Mutating a helical minibinder against a DinB-like protein

How do you cover a greasy surface that has charges scattered through it? That is the problem posed by this site on a DinB-like domain-containing protein from Chloroflexota. Its helices display isoleucines and methionines beside arginines and glutamates, so a binder must bury the former while accommodating the latter.

Target: MPPSTIHLRNRNLAIISRSCIIYGHVIRTITQTQAQTWRDQNDAPNGWSALEVLCHVADFDDIFYQRAVMLLEQDNPQLPYFDHNVLAVERAYNQQAMHEVYARFLQSRTRFREFFESLADDQWERAGNHPERGHFTLWDALMQVATHDMTHLEQLTRIIAEAKP

Starting binder: MEKKERKKHKREPYKLIAEDLFEMAEEVKELFKEYAEAFSSGGSDSERKEIVLEEFEDIVEKVKRVFKFLRKIVRRLEKE

Co-folded model of the target and the binder:
């Protein structure tokens, strides 16, 4: 039986709304310069800065939305692959203004929630082929966001906590 | 002394962050329990069930680490 209850949807949506807000609180603990210069030491020497992590989260939120729309509108689509390292360079992540990135993320997350709030019960099993995960339903599309948010929130808070001010 | 008094005045916003994160952590725990239960009771794809359970454990560990790091951030800000 697929997980399809209004309760599961609402809980997932509440989680990702709350995580988005927490990102906002966390970035208010640092300046723009700190965001650009404090880097992930686990991936040294080329680890992402706090700002690059935030840009990645914001951009992939939009990608998650695009993939969800494809699952709804197309029959068994091949979902596009995006290389997160290529995007970071192509879009000059470390040159963006931190608070503008967060505003973009908040706007994107709002649109994402509204999309899933509008789904009819019989649409949740619509599926396509994810380049890394294979068979991928609208349930999978919603669930992946909570894990992605938390993975990068851990990364972001670690970069900030371990930085030498 | 002076730092103690400044810590008292400045910790209110970061207490709210910690409370918000705690509430989110409880929601995440309930979500993954319900999702895992749906797969196990439905006789669904056992590989998807295992993937969901592994993601649940990973998320729990990530939440613990976020609490750890937020505590460090708050302590540093209280020393300013």
């Amino acid at each position: 039986m697929p997980p399809s209850t209004i309760h599961l949807r609402n809980r997932n949506l509440a989680i990702i709304s709350r995580s988005c807000i927490i990102y906002g609180h966390v970035i208010r603990t640092i300046t723009q310069t700190q965001a650009q210069t404090w880097r992930d030491q686990n991936d040294a020497p080329n680890g992402w800065s706090a700002l690059e992590v935030l840009c990645h989260v914001a951009d992939f939120d939009d990608i998650f939305y695009q993939r969800a729309v494809m699952l709804l509108e197309q029959d068994n689509p091949q979902l596009p692959y995006f290389d997160h390292n290529v995007l970071a360079v192509e879009r000059a992540y470390n040159q963006q203004a931190m608070h503008e990135v967060y505003a973009r993320f908040l706007q994107s997350r709002t649109r994402f929630r509204e999309f899933f709030e509008s789904l009819a019960d019989d649409q949740w099993e619509r599926a396509g082929n994810h380049p890394e995960r294979g068979h991928f339903t609208l349930w999978d599309a919603l669930m992946q966001v909570a894990t992605h948010d938390m993975t990068h929130l851990e990364q972001l808070t670690r970069i900030i906590a371990e930085a030498k001010p | 002394m002076e730092k103690k008094e400044r810590k008292k005045h400045k910790r209110e916003p970061y207490k709210l962050i910690a409370e918000d994160l705690f509430e989110m952590a409880e929601e995440v725990k309930e979500l993954f329990k319900e999702y895992a239960e749906a797969f196990s009771s439905g006789g669904s794809d056992s590989e998807r069930k295992e993937i969901v359970l592994e993601e649940f454990e990973d998320i729990v560990e990530k939440v613990k680490r976020v609490f750890k790091f937020l505590r460090k951030i708050v302590r540093r800000l209280e020393k300013e």

The 80-residue binder lays two helices across the site. Every structure and outcome here is computed by a model, with nothing measured. Each mutant is built on, and compared with, the current lead, initially the starting binder. Target residues are labelled as such, and all others belong to the binder.

1. Is the E55→H mutant a worse binder than the current lead? Prediction: no, they're comparable. E55, in the second helix, forms a salt bridge with target R133, whereas histidine finds no lasting partner. That bridge appears dispensable, and the lead stays.

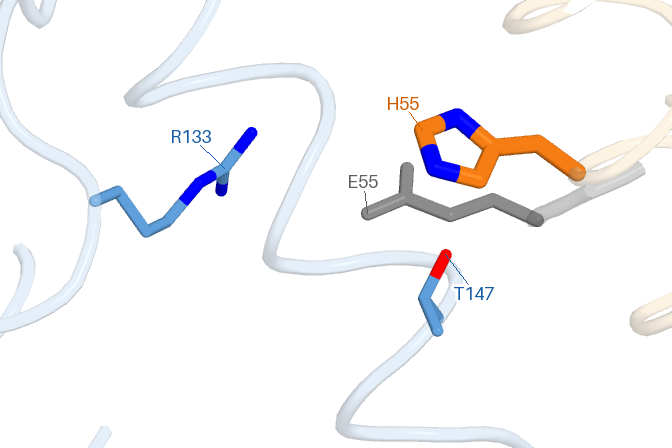
E55→H near target R133 and T147, with the old side chain gray, the new one orange and target residues blue. In every panel, a dashed line is a polar contact in that particular model; some don't hold up in repeat predictions, and the text doesn't count them.

2. What does E23→Y + E27→D do to affinity? Prediction: nothing discernible. In the first helix, tyrosine still touches target R18 but gives up the salt bridge, while the shorter D27 keeps its bridge to target R11 and its contact with target I15. Neither mutation is kept.

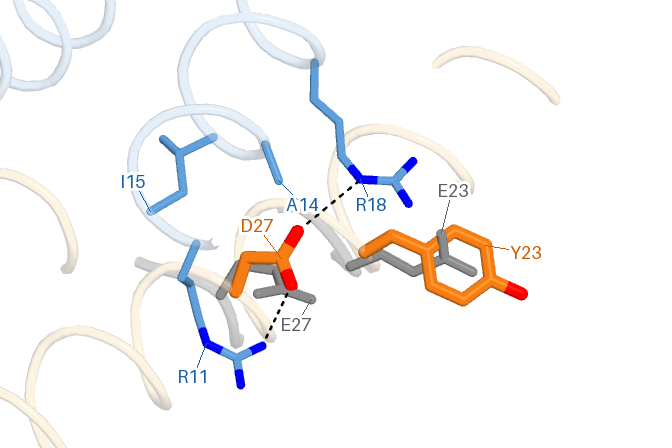
E23→Y + E27→D beside target R11, I15 and R18.

3. Does L31→N + K62→P make the binder stick better? Prediction: no, it makes binding worse. L31 nestles among target R11, N12, I15 and M143, but asparagine reaches only R11. Proline at 62 retains target M150, loses target T151 and E154, and tends to disrupt helices. Either change could be responsible, and both are dropped.

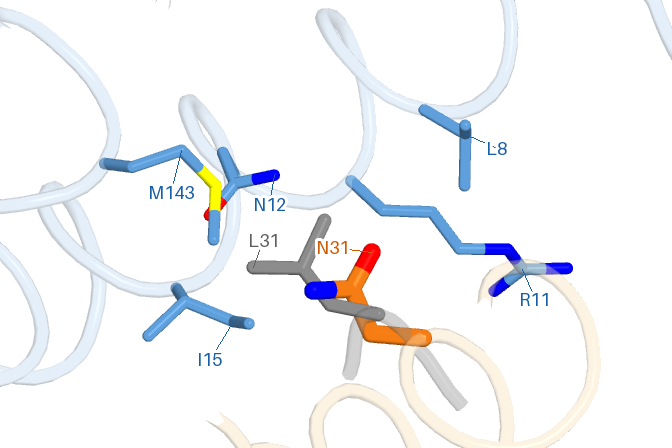
L31→N among target L8, R11, N12, I15 and M143.

4. Does E23→D + E30→D raise binding? Prediction: it doesn't; binding is flat. Both acids shorten by one carbon. D23 preserves the salt bridge to target R18 and D30 adds one to target R11, to no apparent benefit. The lead is unchanged.

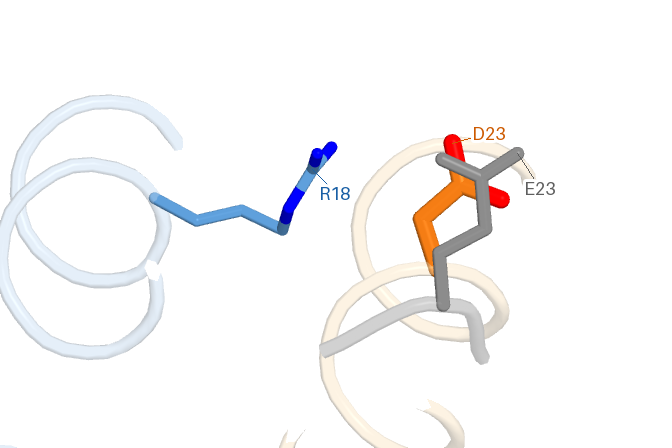
E23→D next to target R18.

5. Is D20→R worse at binding than the current lead? Prediction: no, it's far better. D20 bridges to target R18 and touches target I22, and arginine keeps only the I22 contact. Meanwhile, E27 picks up a bridge to target R18 and I17 reaches target V26. The first helix may settle more favorably, though the contacts don't fully explain so large a gain. This mutant becomes the lead.

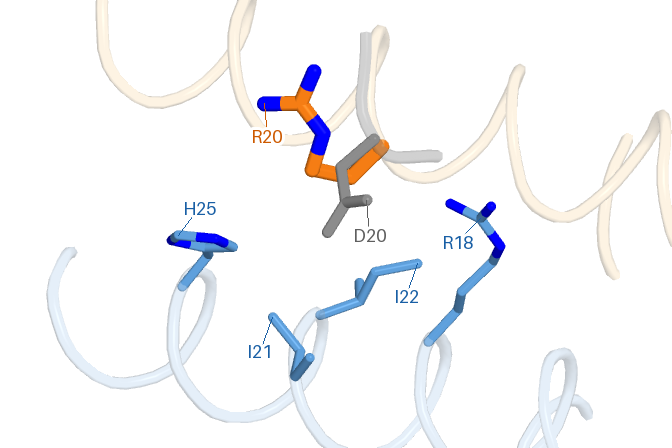
D20→R with target R18, I21, I22 and H25.

6. How does I17→M + V63→I affect affinity? Prediction: affinity decreases. I17 touches target H25 and V26, but methionine holds only H25. Position 63 meets target M150 with either side chain. The branched isoleucine may fit better at 17, although the mutations aren't separated. Both are discarded.

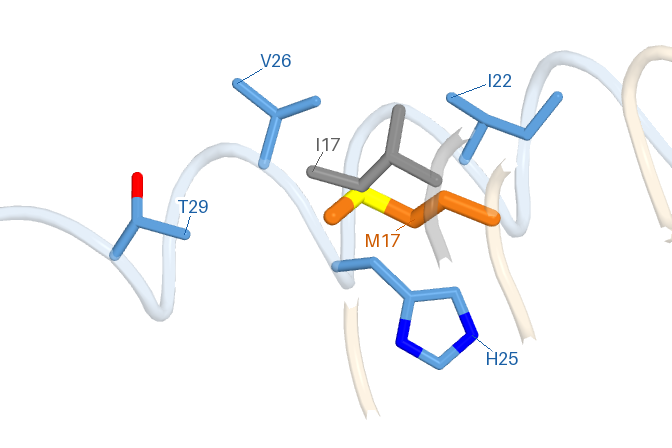
I17→M near target I22, H25, V26 and T29.

7. Does M24→D + K49→W help the binder hold on? Prediction: no, binding gets worse. M24 sits amid target I15, R18, S19, I22 and M150. Aspartate keeps I15 and bridges to R18, but loses the rest, and the binder moves on the target. Position 49 makes no persistent contact either way, so suspicion falls on the new charge in a greasy patch. The lead stands.

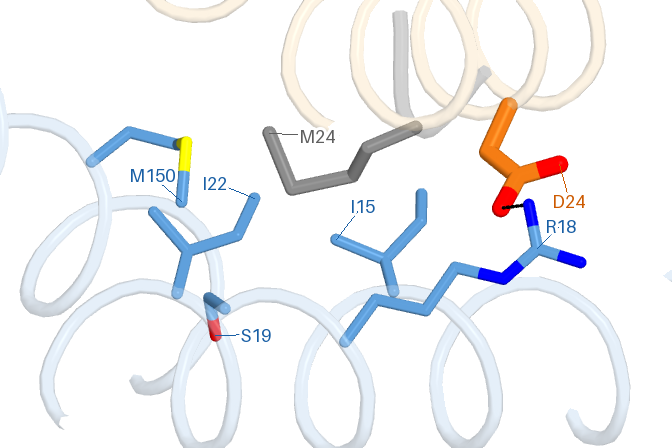
M24→D amid target I15, R18, S19, I22 and M150.

8. Does E55→H + K62→N raise binding? Prediction: it does. Where E55 only grazes the target, histidine now rests against target M143 and Q144 and hydrogen-bonds to target T147. N62 keeps target M150 and E154 while releasing target T151. E55→H alone was neutral before D20→R, so the gain could come from N62, the pairing or the changed background. Both mutations join the lead.

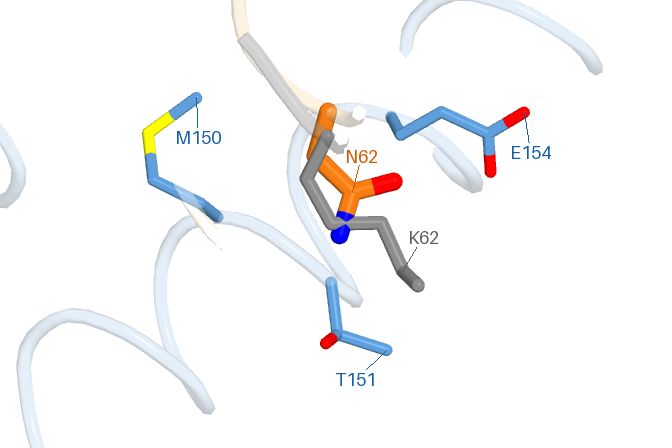
K62→N beside target M150, T151 and E154.

9. Is V66→I + R76→K a weaker binder than the current lead? Prediction: no, they're about equal. Isoleucine touches target L153, E154 and T157, just as valine does. R76 hydrogen-bonds to the backbone of target I160, A161 and A163, and lysine retains the last two. These conservative swaps are not adopted.

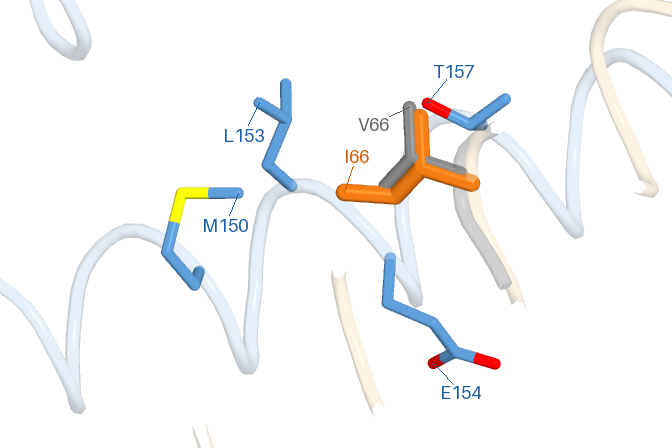
V66→I facing target M150, L153, E154 and T157.

10. What is the effect of M24→D alone on affinity? Prediction: affinity falls sharply. The binder repositions, and methionine's broad contacts, including target I15, I22 and M150, give way to just a salt bridge with target R18. An ion pair seems a poor substitute for burying this nonpolar surface. M24 stays.

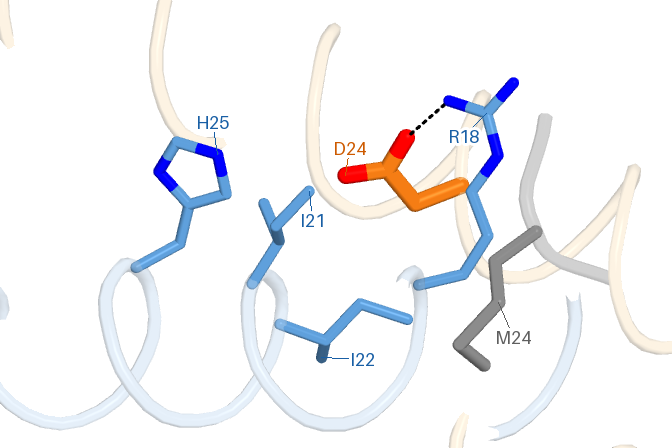
M24→D with target R18, I21, I22 and H25, the old binder laid onto the new pose.

11. Does P13→F + E30→Q tighten the binder's grip? Prediction: no, it weakens binding. P13, early in the first helix, only brushes target T29. Phenylalanine spreads across target H25, R28 and T29, while L16 loses target H25. Position 30 still touches target R11. The ring may crowd its neighbors, but the contacts don't settle the cause. Neither mutation is retained.

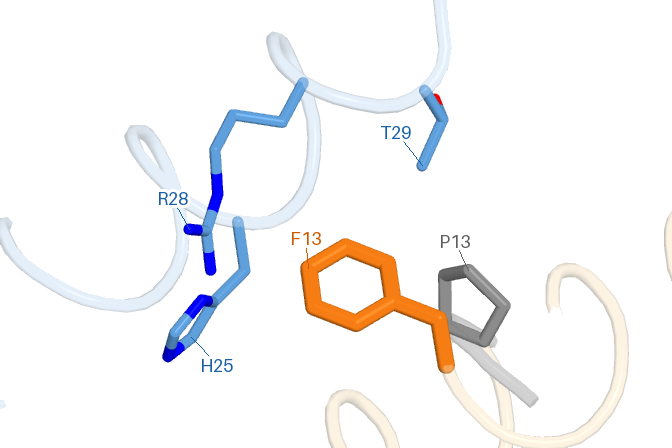
P13→F against target H25, R28 and T29.

12. Does V66→I + F69→N increase binding? Prediction: it doesn't; binding holds level. F69 lies over target E154, T157, R158 and A161. Asparagine gives up A161 but hydrogen-bonds to E154 and T157. Nearby, I66 lacks valine's contact with target T157, and R65 loses its bridge to target E154. The lead remains.

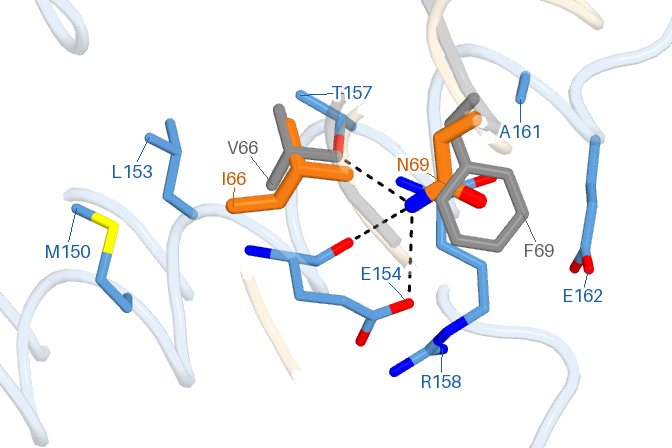
V66→I + F69→N along target M150, L153, E154, T157, R158 and A161.

13. Is F69→N alone worse at binding than the current lead? Prediction: no, they're comparable. Hydrogen bonds to target E154 and T157 again replace the ring's contacts, and N62 gains one to target T151. R65 loses its salt bridge but also escapes the like charge of target R158. These trades plausibly cancel, and F69 stays.

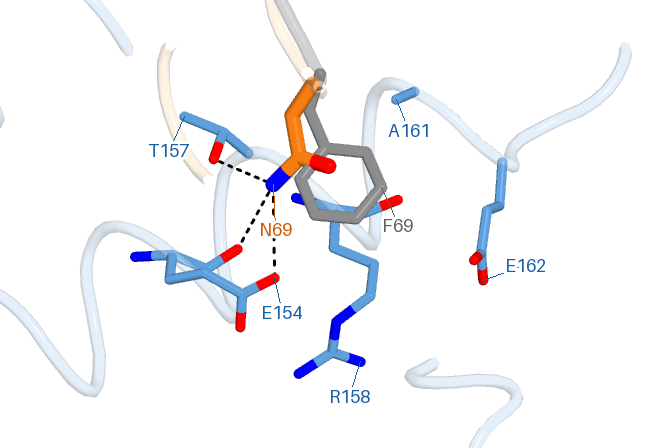
F69→N near target E154, T157, R158 and A161.

14. How does E30→Q + F69→N change affinity? Prediction: there is no discernible effect. N69 makes the same hydrogen bonds, and Q30 touches target R11 as glutamate does. The charge at 30 looks optional, which points toward P13→F as the trouble in mutant 11. Nothing is carried forward.

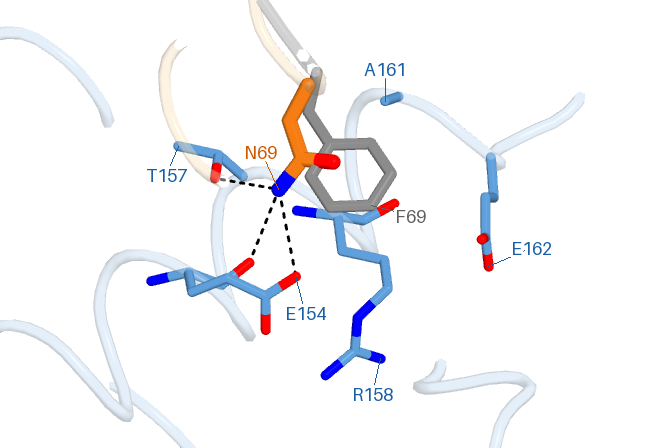
F69→N with target E154, T157, R158 and A161.

15. Does V66→I by itself make the binder stick better? Prediction: no, binding stays roughly where it was. Both side chains meet target L153, E154 and T157, while a contact with target M150 passes from V63 to I59. The extra carbon seems to fit without helping, so V66 stays.

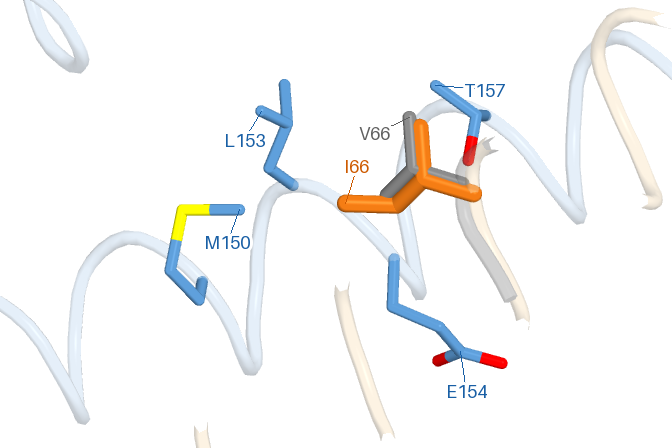
V66→I beside target M150, L153, E154 and T157.

16. Does P13→F + R76→K raise binding? Prediction: it doesn't; it lowers it greatly. Phenylalanine presses against target H25 and T29, and lysine loses all of R76's hydrogen bonds to the target backbone. Y35 also loses its hydrogen bond to target N12. K76 was tolerated in mutant 9, so F13 or the combination is the likelier cause. Both are rejected.

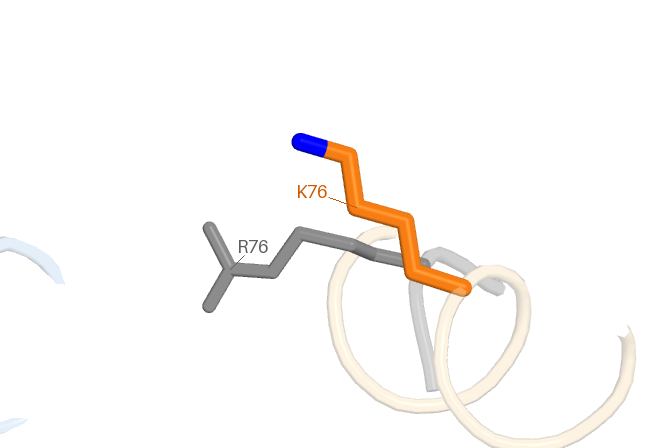
R76→K, with the old binder laid onto the new pose and no target residue close enough to draw.

17. Is E27→D + F69→N worse at binding than the current lead? Prediction: no, they're much alike. D27 keeps target R11 and I15 and adds a salt bridge to target R18, while N69 repeats its hydrogen bonds to target E154 and T157. The added polar contacts bring no net gain, and the lead holds.

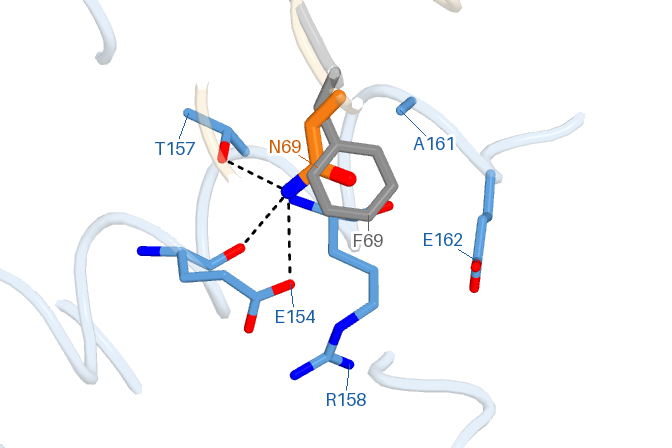
F69→N alongside target E154, T157, R158 and A161.

The best design is mutant 8, which carries D20→R + E55→H + K62→N and is predicted to bind far better than the starting binder, with a confidently modelled interface.

Final binder: MEKKERKKHKREPYKLIAERLFEMAEEVKELFKEYAEAFSSGGSDSERKEIVLEHFEDIVENVKRVFKFLRKIVRRLEKE

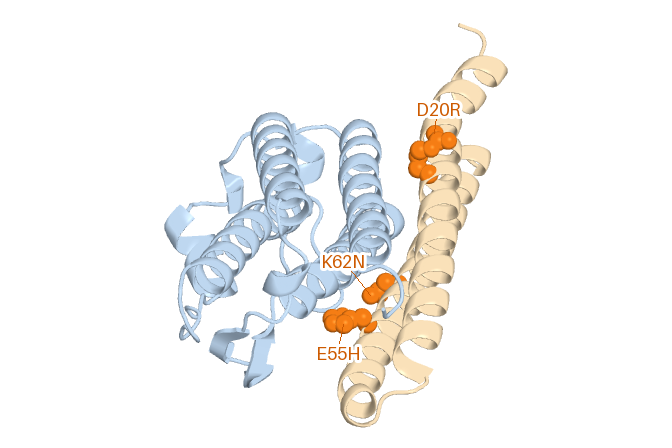
The final complex, with the target pale blue, the binder pale orange and the side chains that differ from the start as orange spheres.

So what does this target want? The predictions favor a nonpolar center, above all M24 against target I15, I22 and M150. They also support keeping I17 by target V26 and L31 by target I15, though those were changed only in pairs. Arginine is strongly favored over aspartate at 20. In the second helix, the favored pair is H55, hydrogen-bonding to target T147, and N62, beside target M150 and E154.

Other positions look more forgiving. Either acid at 27 pairs with target R11, positions 23 and 30 need not be charged, 66 takes valine or isoleucine, and 69 accepts an aromatic ring or a hydrogen-bonding amide. R76 ties the second helix to the target backbone, which lysine does less reliably.

The predictions argue most clearly against aspartate at 24, and more tentatively against a bulky ring at 13 or the combination of a polar residue at 31 with proline at 62. Extra salt bridges and hydrogen bonds do not, by themselves, promise better predicted binding.